# Designing a minibinder along a strand of a BsuPI domain protein

A methionine on a target strand, flanked by lysine and phenylalanine, marks this site on an intracellular proteinase inhibitor BsuPI domain-containing protein from Bacillaceae. The starting 63-residue minibinder pairs its first strand with that stretch. Structures and binding changes alike come from a computer model that assesses predicted interfaces, not from measurement.

Target: MKKWIWLLSVLMFLSACGQGANAPLSNGEGDEELEDSNWLFSVETDQLSNELVVKLAVTNNQEEASSIDFSSGQKYELVLLDENGSEVYRYSEGKMFTMALVHETFEPNDSKEFEERINIEDLPKGTYTLEAQFILAAIDGETWTEDGTFQKQVTVEIQ

Starting binder: DNRRLVAKYRRGDIDFFLEEAAGGVFFIKAVRNGRPIMQSRIKPRSLDEAFERTREFIRKVLQ

Co-folded model of the target and the binder:
């Protein structure tokens, strides 16, 4: 039995029967839908002096090993937008990435972590939006079509 | 499509792509806002030469 609507036919996590109604889904708290995803993508930020420290993590949240294929040296993209929506930073700016096929197997609960430090010395204090995307080609040999699993948008206050 | 993307590079609002085609031919393309603005067709003797020609092309477009 599978109850999570964001899971496709293969990945549904649900239960019982019969039932009814209601008890549905344990109190209807939507936040838990993301916690049942096969993969977790987290983005954390911290401001240290004149840098914004961005930590990214991708975790295999399944009970079995699963593999990711990458098609280039660019594993992620970061874009920082000011309050008017103007781009003030992009991770890929001025970088050349070659198309290199890399296969990586994740055991259950394994994570891959990345850290990027963004110089914010010349940025006005205020509210910014950080857009983060993990970039992959396939999971378990199947071409990945992004559905939001590997995308995050985080509000950042630069002090 | 008979072309394979080999490398990409971004500077400002211009994206550059190095693509391999049949017969040892490569294309270097500059794209601004989704529109091609310049292209070069080259027949390098090695992949290293292809990358060097790409850097030269990038410098030319950005000057």
């Amino acid at each position: 039995m599978k109850k999570w609507i964001w899971l496709l036919s293969v990945l549904m996590f649900l239960s019982a029967c019969g039932q009814g109604a209601n008890a549905p889904l344990s109190n209807g708290e939507g936040d838990e839908e993301l916690e049942d995803s096969n993969w977790l993508f987290s983005v954390e930020t911290d401001q240290l002096s004149n840098e914004l420290v961005v930590k990214l993590a991708v975790t295999n949240n399944q009970e079995e090993a699963s593999s990711i294929d990458f098609s280039s040296g660019q594993k992620y993209e970061l874009v920082l937008l000011d309050e008017n929506g103007s781009e003030v930073y992009r991770y890929s700016e001025g970088k050349m990435f070659t198309m290199a096929l890399v296969h990586e197997t994740f055991e259950p609960n394994d994570s891959k972590e990345f850290e990027e430090r963004i110089n914010i010395e010349d940025l006005p204090k205020g509210t910014y939006t950080l857009e983060a995307q993990f970039i992959l080609a396939a999971i378990d040999g199947e071409t990945w079509t992004e559905d939001g699993t590997f995308q995050k948008q985080v509000t950042v206050e630069i002090q | 499509d008979n072309r394979r993307l080999v490398a990409k590079y971004r500077r400002g609002d211009i994206d550059f792509f190095l693509e391999e085609a049949a017969g040892g031919v490569f294309f270097i393309k500059a794209v601004r806002n989704g529109r091609p603005i310049m292209q070069s067709r080259i027949k390098p003797r090695s992949l290293d030469e292809a990358f060097e020609r790409t850097r030269e092309f990038i410098r030319k477009v950005l000057q």

All mutations are in the binder, and each variant is built on and compared with the running best.

## The first strand and its surroundings

What does L5F+K8R+R10V do? Leu5 rests on the target's Met99, Lys8 contacts its Gln74, Phe97 and Met99, and Arg10 lies against its Arg90 while bonding through the backbone to its Gly94.

Prediction: The variant comes out behind. The model cannot place it reliably, and no single mutation can be blamed.

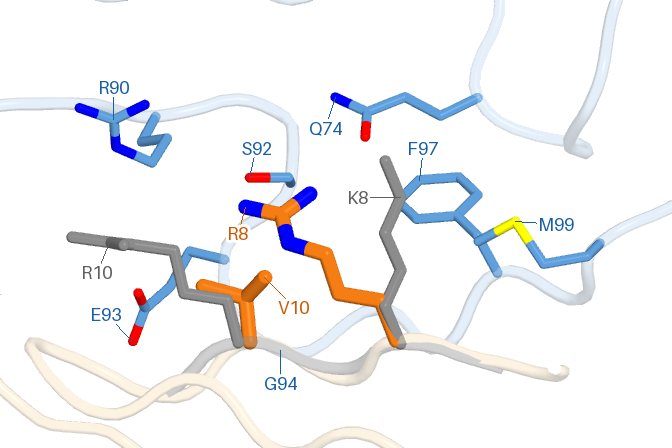
K8R and R10V near the target's Gln74, Arg90 and Phe97, with old side chains gray, new ones orange and target residues blue. Each close-up shows one of several predicted models, with close polar atoms joined by dashes; only those that persist from model to model count as bonds in the text.

What about K8Y, replacing a lysine that hydrogen-bonds to the target's Gln74 and lies across its Phe97 and Met99?

Prediction: Computed binding goes up, and this becomes the running best. Tyr8 keeps the Gln74 bond, adds one to the target's Ser72 and reaches its Leu11, while binder Thr54 gains contact with target Met96. Tyrosine probably suits this mixed patch by offering a ring to the nonpolar side chains and a hydroxyl to the polar ones.

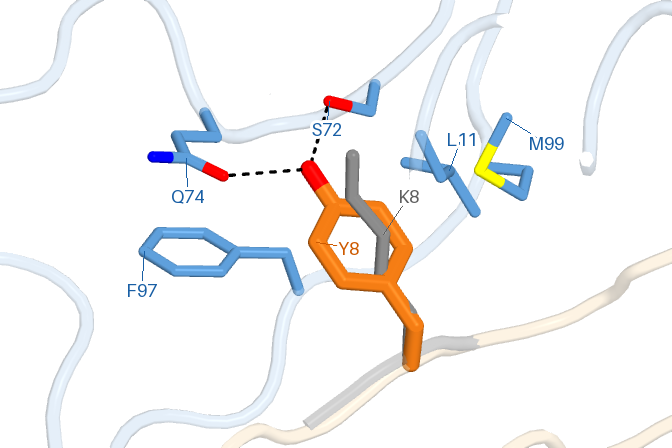
K8Y among the target's Leu11, Ser72, Gln74, Phe97 and Met99.

How does D1S+L5V+E19V fare? Asp1 grazes the target's Met1, Leu5 sits on its Met99, and Glu19 on its Trp4.

Prediction: It underperforms in silico. Ser1 has no lasting contact, Val19 stays on Trp4, and Val5 touches the target's Trp4, Leu7 and Met99. The added nonpolar contacts bring no net benefit.

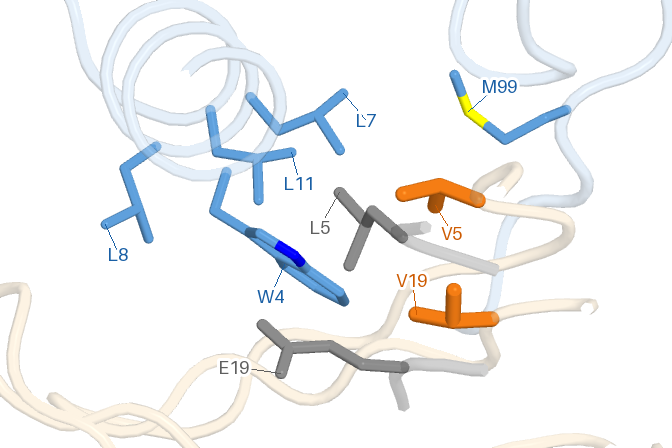
L5V and E19V near the target's Trp4, Leu7 and Met99.

What follows from R55Q, at a helix residue that only brushes the target's Met96?

Prediction: Computed binding drops sharply. The binder docks differently, with Gln55 off the target. Arginine's longer chain may help shelter Met96, though so faint a contact hardly explains the loss.

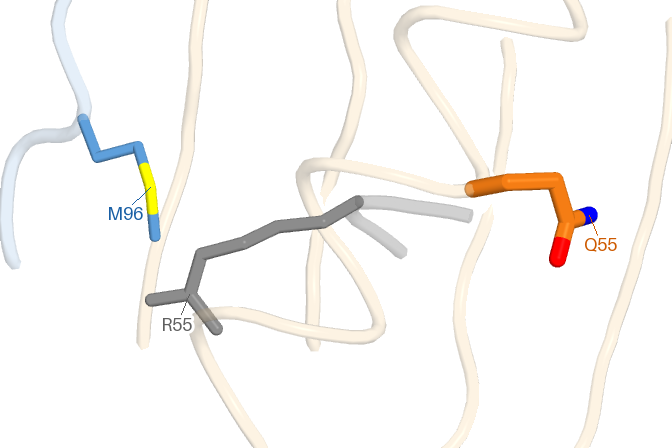
R55Q beside the target's Met96.

What is the effect of K29R, where the lysine skims the target's Trp4?

Prediction: The mutation is tolerated, with no clear gain, and is not kept. Arg29 makes no stable contact and binder Thr54 leaves target Met96, suggesting that neither contact is decisive.

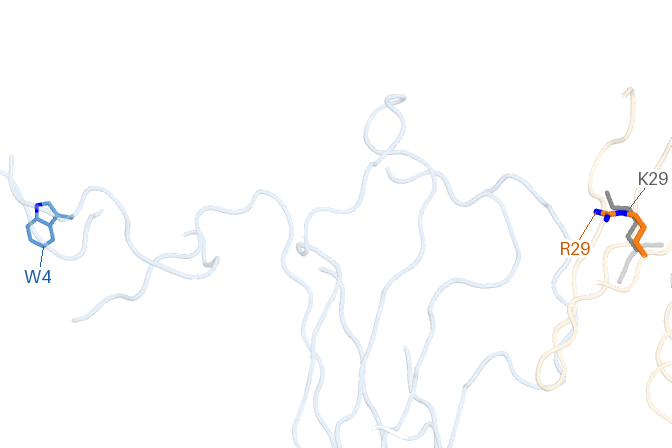
K29R near the target's Trp4.

How does L5I+R10L+I58Q compare? Leu5 meets the target's Met99, Ile58 grazes its Met96, and Arg10, besides its Arg90 and Gly94 contacts, now hydrogen-bonds to its Ser15.

Prediction: The set is expected to weaken binding greatly. No dependable complex emerges, so the mutations cannot be judged separately.

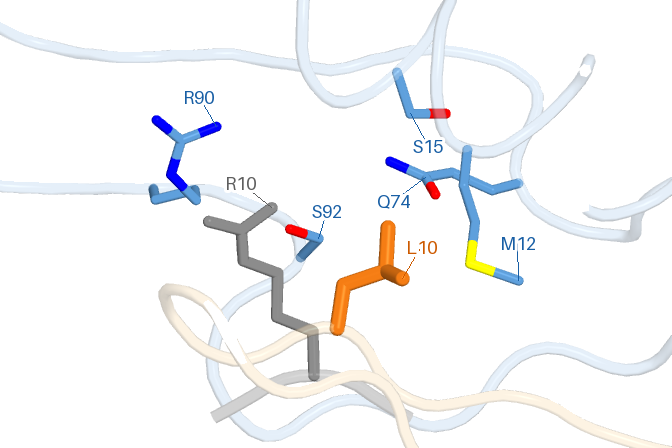
R10L near the target's Ser15, Arg90 and Ser92.

And R10N alone, replacing the arginine that bonds to the target's Ser15 and Gly94 but puts positive charge beside its Arg90?

Prediction: This falls far behind. The binder shifts and Asn10 loses hold of the target. Removing the like charge is evidently not enough; asparagine's low preference for strands may unsettle the pairing.

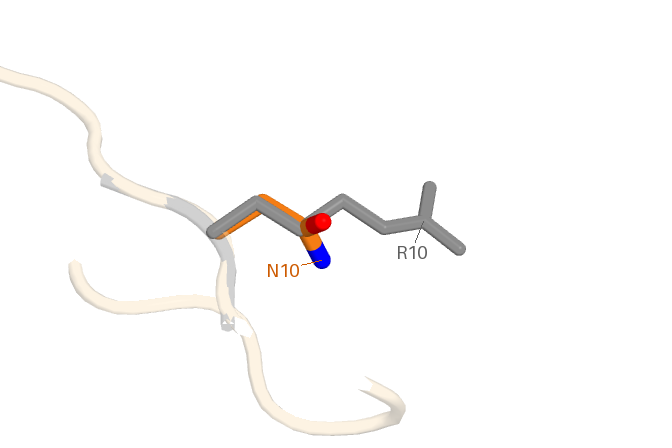
R10N, with no target residue close enough to draw.

What happens with D1V+R10F+R55Q? Asp1 and Arg55 lightly touch the target's Met1 and Met96, respectively, and Arg10 lies against its Arg90.

Prediction: It underperforms badly in silico and yields no trustworthy pose. R55Q, already damaging alone, could be responsible, so this says little about phenylalanine.

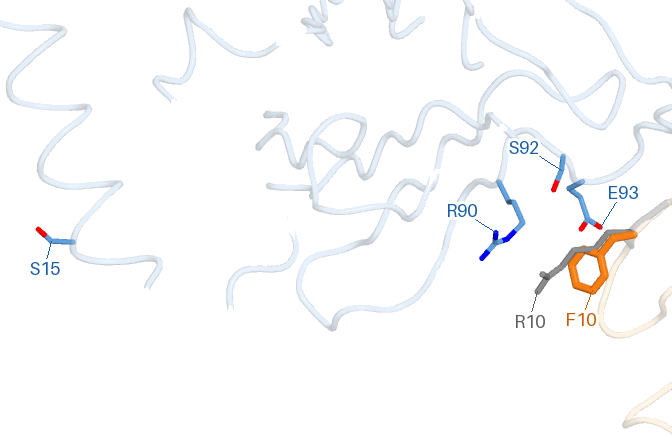
R10F near the target's Ser15, Arg90 and Glu93.

Where does A7N+Y8M+D15Y lead? Ala7 nestles against the target's Met96 and Thr98, Tyr8 fills the patch by its Phe97, and Asp15 has no steady partner.

Prediction: Computed binding is about unchanged, and the running best stays. The binder takes another pose, in which none of the new residues holds the target. The tie therefore does not show that they suit the original interface.

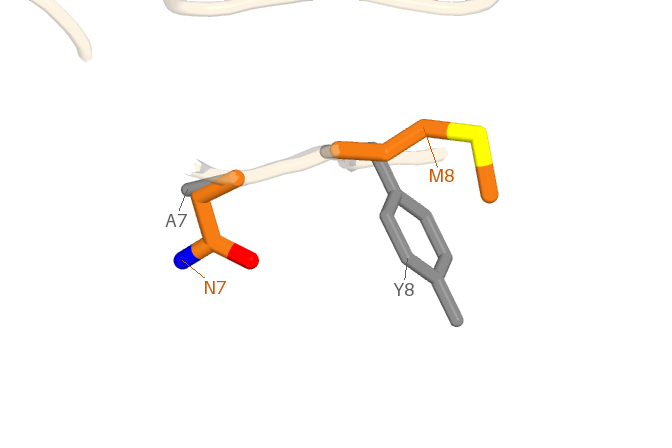
Y8M and A7N, with no target residue within drawing range.

What does Y9L do, given that Tyr9 lies along the target's Gly94, Lys95 and Met96?

Prediction: Computed binding goes down. The pose changes and Leu9 finds no lasting contact. A flat ring probably covers this stretch of backbone better than a shorter, branched side chain.

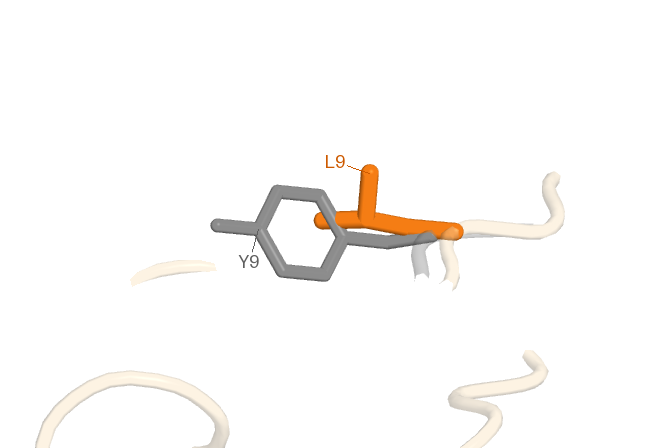
Y9L, with no target residue near enough to show.

## The helix and the amino terminus

How does the helix take F51W, where Phe51 leans on the target's Thr98?

Prediction: The variant comes out behind. Trp51 touches both Thr98 and target Met96, but binder Ala7 and Thr54 lose Met96, and binder Arg11 loses target Glu93. The bigger ring may crowd out its neighbours.

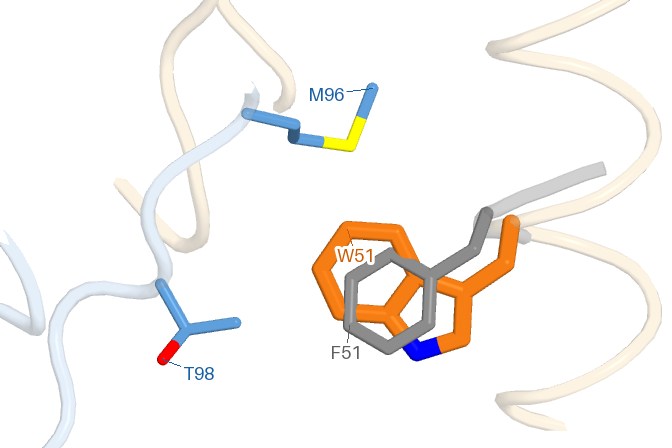
F51W beside the target's Met96 and Thr98.

What does D1S do alone, replacing an aspartate in faint contact with the target's Met1?

Prediction: It is expected to weaken binding, which may partly explain the result for D1S+L5V+E19V. Ser1 has no stable partner. The contacts explain little, although negative charge might suit the target's lysine-bearing amino terminus.

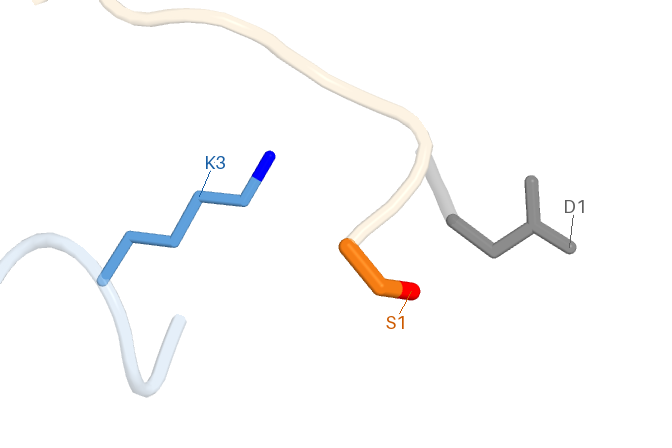
D1S near the target's Lys3.

What about F51I, again replacing the ring that rests on the target's Thr98?

Prediction: This outperforms the running best in silico and replaces it. Ile51 settles on the target's Met96, as does binder Arg55, though binder Arg11 loosens from target Glu93. A compact side chain seems to let the helix close around the methionine.

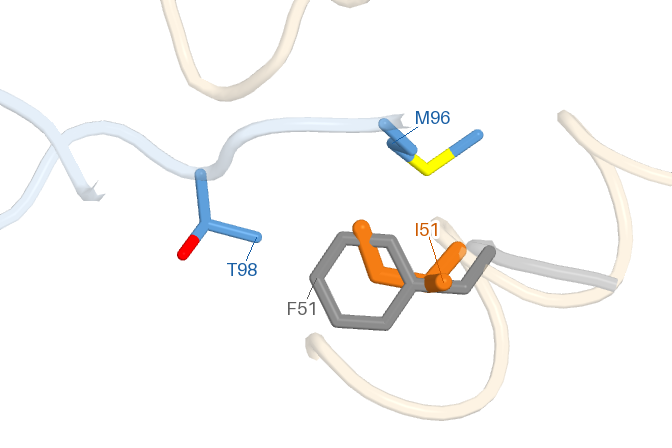
F51I beside the target's Met96 and Thr98.

## Along the paired strand

What results from V6I+Y8K+F27Y? Val6 bonds through its backbone to the target's Met99, Tyr8 hydrogen-bonds to its Ser72 and Gln74, and Phe27 has no regular contact.

Prediction: Computed binding falls steeply. Ile6 keeps the backbone bond and Tyr27 stays off the target, while Lys8 retains Gln74 but loses Ser72. Undoing K8Y probably contributes, though the other mutations may too.

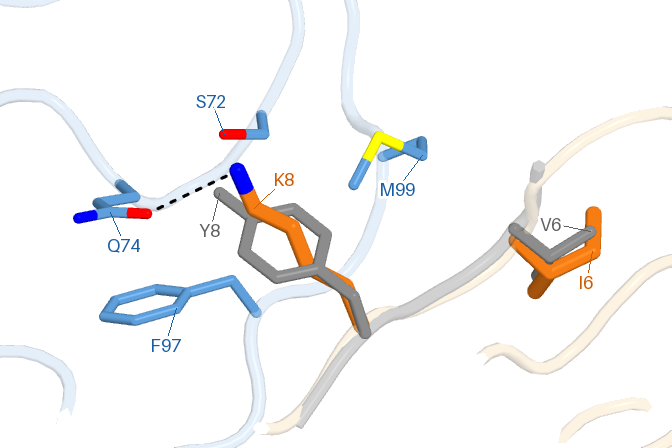
Y8K and V6I near the target's Ser72, Gln74, Phe97 and Met99.

How does L5I fare alone, where Leu5 rests on the target's Met99?

Prediction: It comes out about level and is not adopted. Ile5 only skims Met99 and the target's Leu11, and binder Ala7 loses target Met96. Close packing at position 5 appears dispensable.

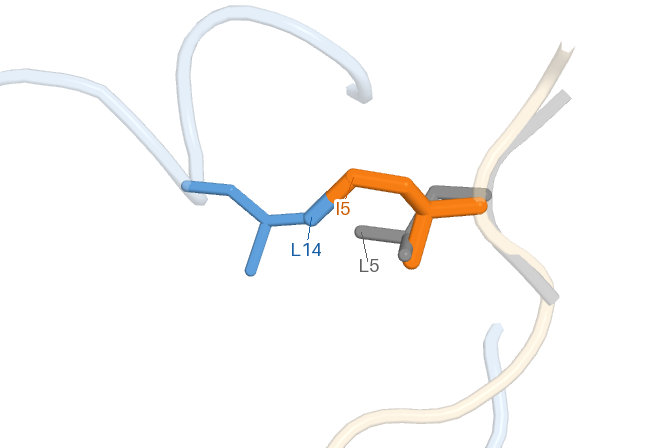
L5I near the target's Leu14.

What about V6L+Y9L+R11E? Val6 pairs with the target's Met99, Tyr9 covers its Gly94 through Met96, and Arg11 brushes its Glu93 and Gly94.

Prediction: The combination is severely damaging, leaving no credible docking. Y9L already underperformed alone, and Glu11 might add repulsion from Glu93.

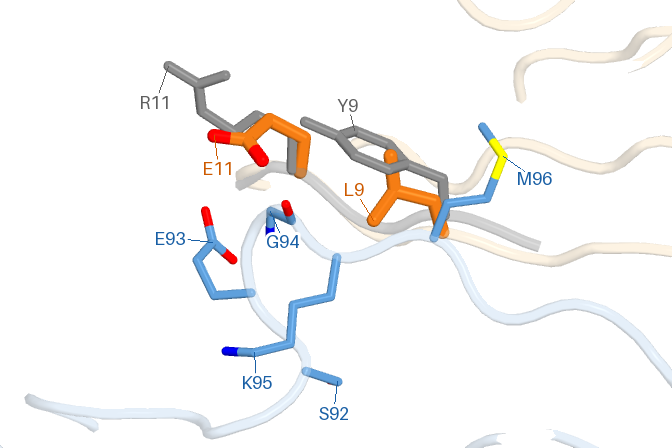
Y9L and R11E beside the target's Glu93, Gly94, Lys95 and Met96.

What does R10H+R11K+R55Y bring? Arg10 sits against the target's Arg90, Arg11 grazes its Glu93 and Gly94, and Arg55 lies on its Met96.

Prediction: The set is expected to strengthen binding and is carried forward. His10 keeps the backbone bond to Gly94 without the like-charge contact, Lys11 touches as lightly as arginine did, and Tyr55 lies on Met96. Less repulsion and a ring against methionine are both plausible reasons, but neither is isolated.

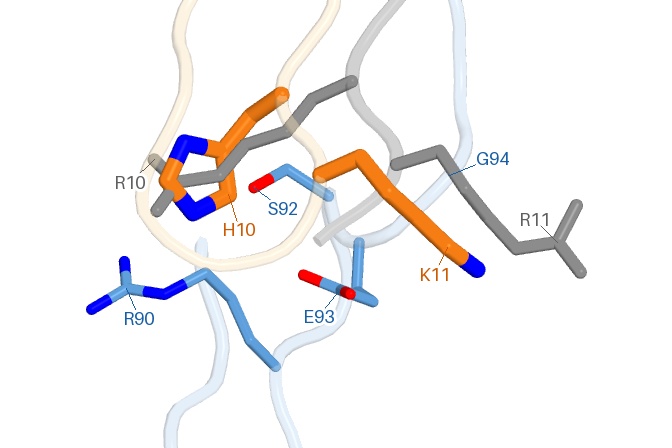
R10H and R11K near the target's Arg90, Glu93 and Gly94.

## The edges of the interface

What happens with D15N+Q39E+D48E, at positions with no steady target contact?

Prediction: The variant comes out ahead and becomes the running best. The new residues also stay clear of the target, so contacts do not explain the gain; an effect on the binder's own fold is possible.

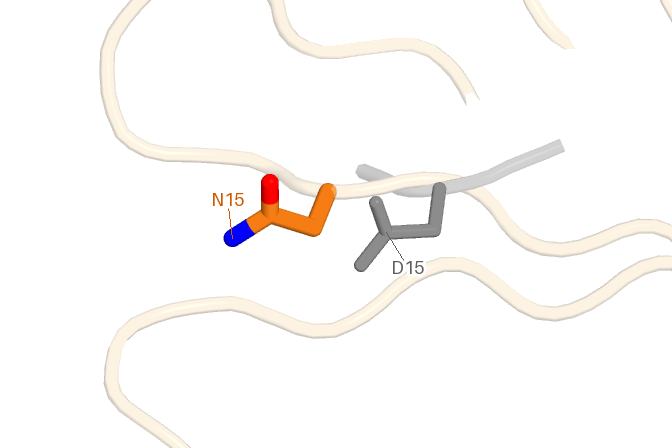
D15N, with no target residue close enough to appear.

How does I58L fare, where Ile58 just reaches the target's Met96?

Prediction: Computed binding goes down. Leu58 touches Met96 just as lightly, and binder Tyr8 gains contact with target Leu14. Neither accounts for the decline.

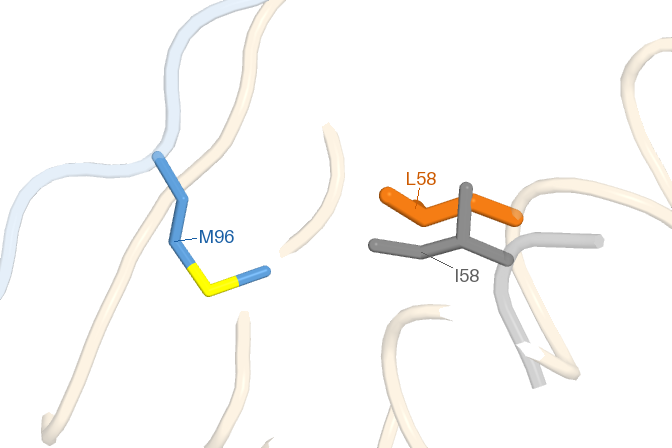
I58L beside the target's Met96.

## What the target wants

The best design carries K8Y+R10H+R11K+D15N+Q39E+D48E+F51I+R55Y. It comes out far ahead of the start in the prediction, with a confidently modelled interface.

Final binder: DNRRLVAYYHKGDINFFLEEAAGGVFFIKAVRNGRPIMESRIKPRSLEEAIERTYEFIRKVLQ

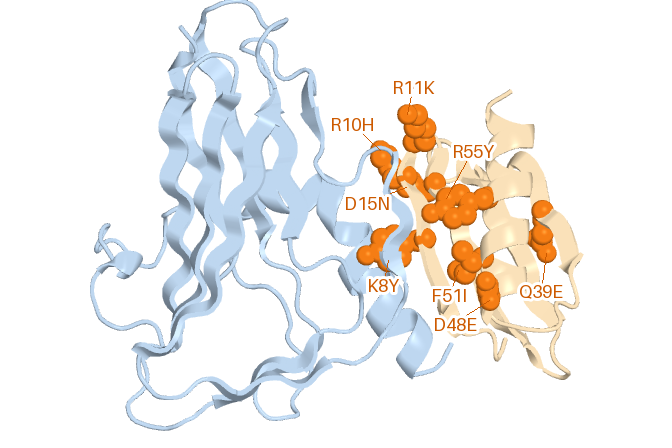
The final complex, with the target pale blue, the binder pale orange and side chains that differ from the start as orange spheres.

The predictions favor a binder strand whose positions 6, 8 and 10 bond through the backbone to the target's Met99, Phe97 and Gly94, with binder Gly12 bonding to target Glu93. They favor tyrosine at position 8, where it can pack and hydrogen-bond at once, and at position 9, along the target's backbone. Leucine or isoleucine serves at position 5. Histidine at 10 and lysine at 11 fit, though their support comes only from a combined variant.

Around the target's Met96, the model prefers side chains that enclose it without crowding: the binder's small Ala7, Thr54, a compact isoleucine at 51 and a long or aromatic residue at 55.

Single mutations that the predictions disfavor are Y9L, R10N, F51W and R55Q, along with D1S and I58L. Those last two, like R55Q, caution against assuming that a lightly touching residue is free to change.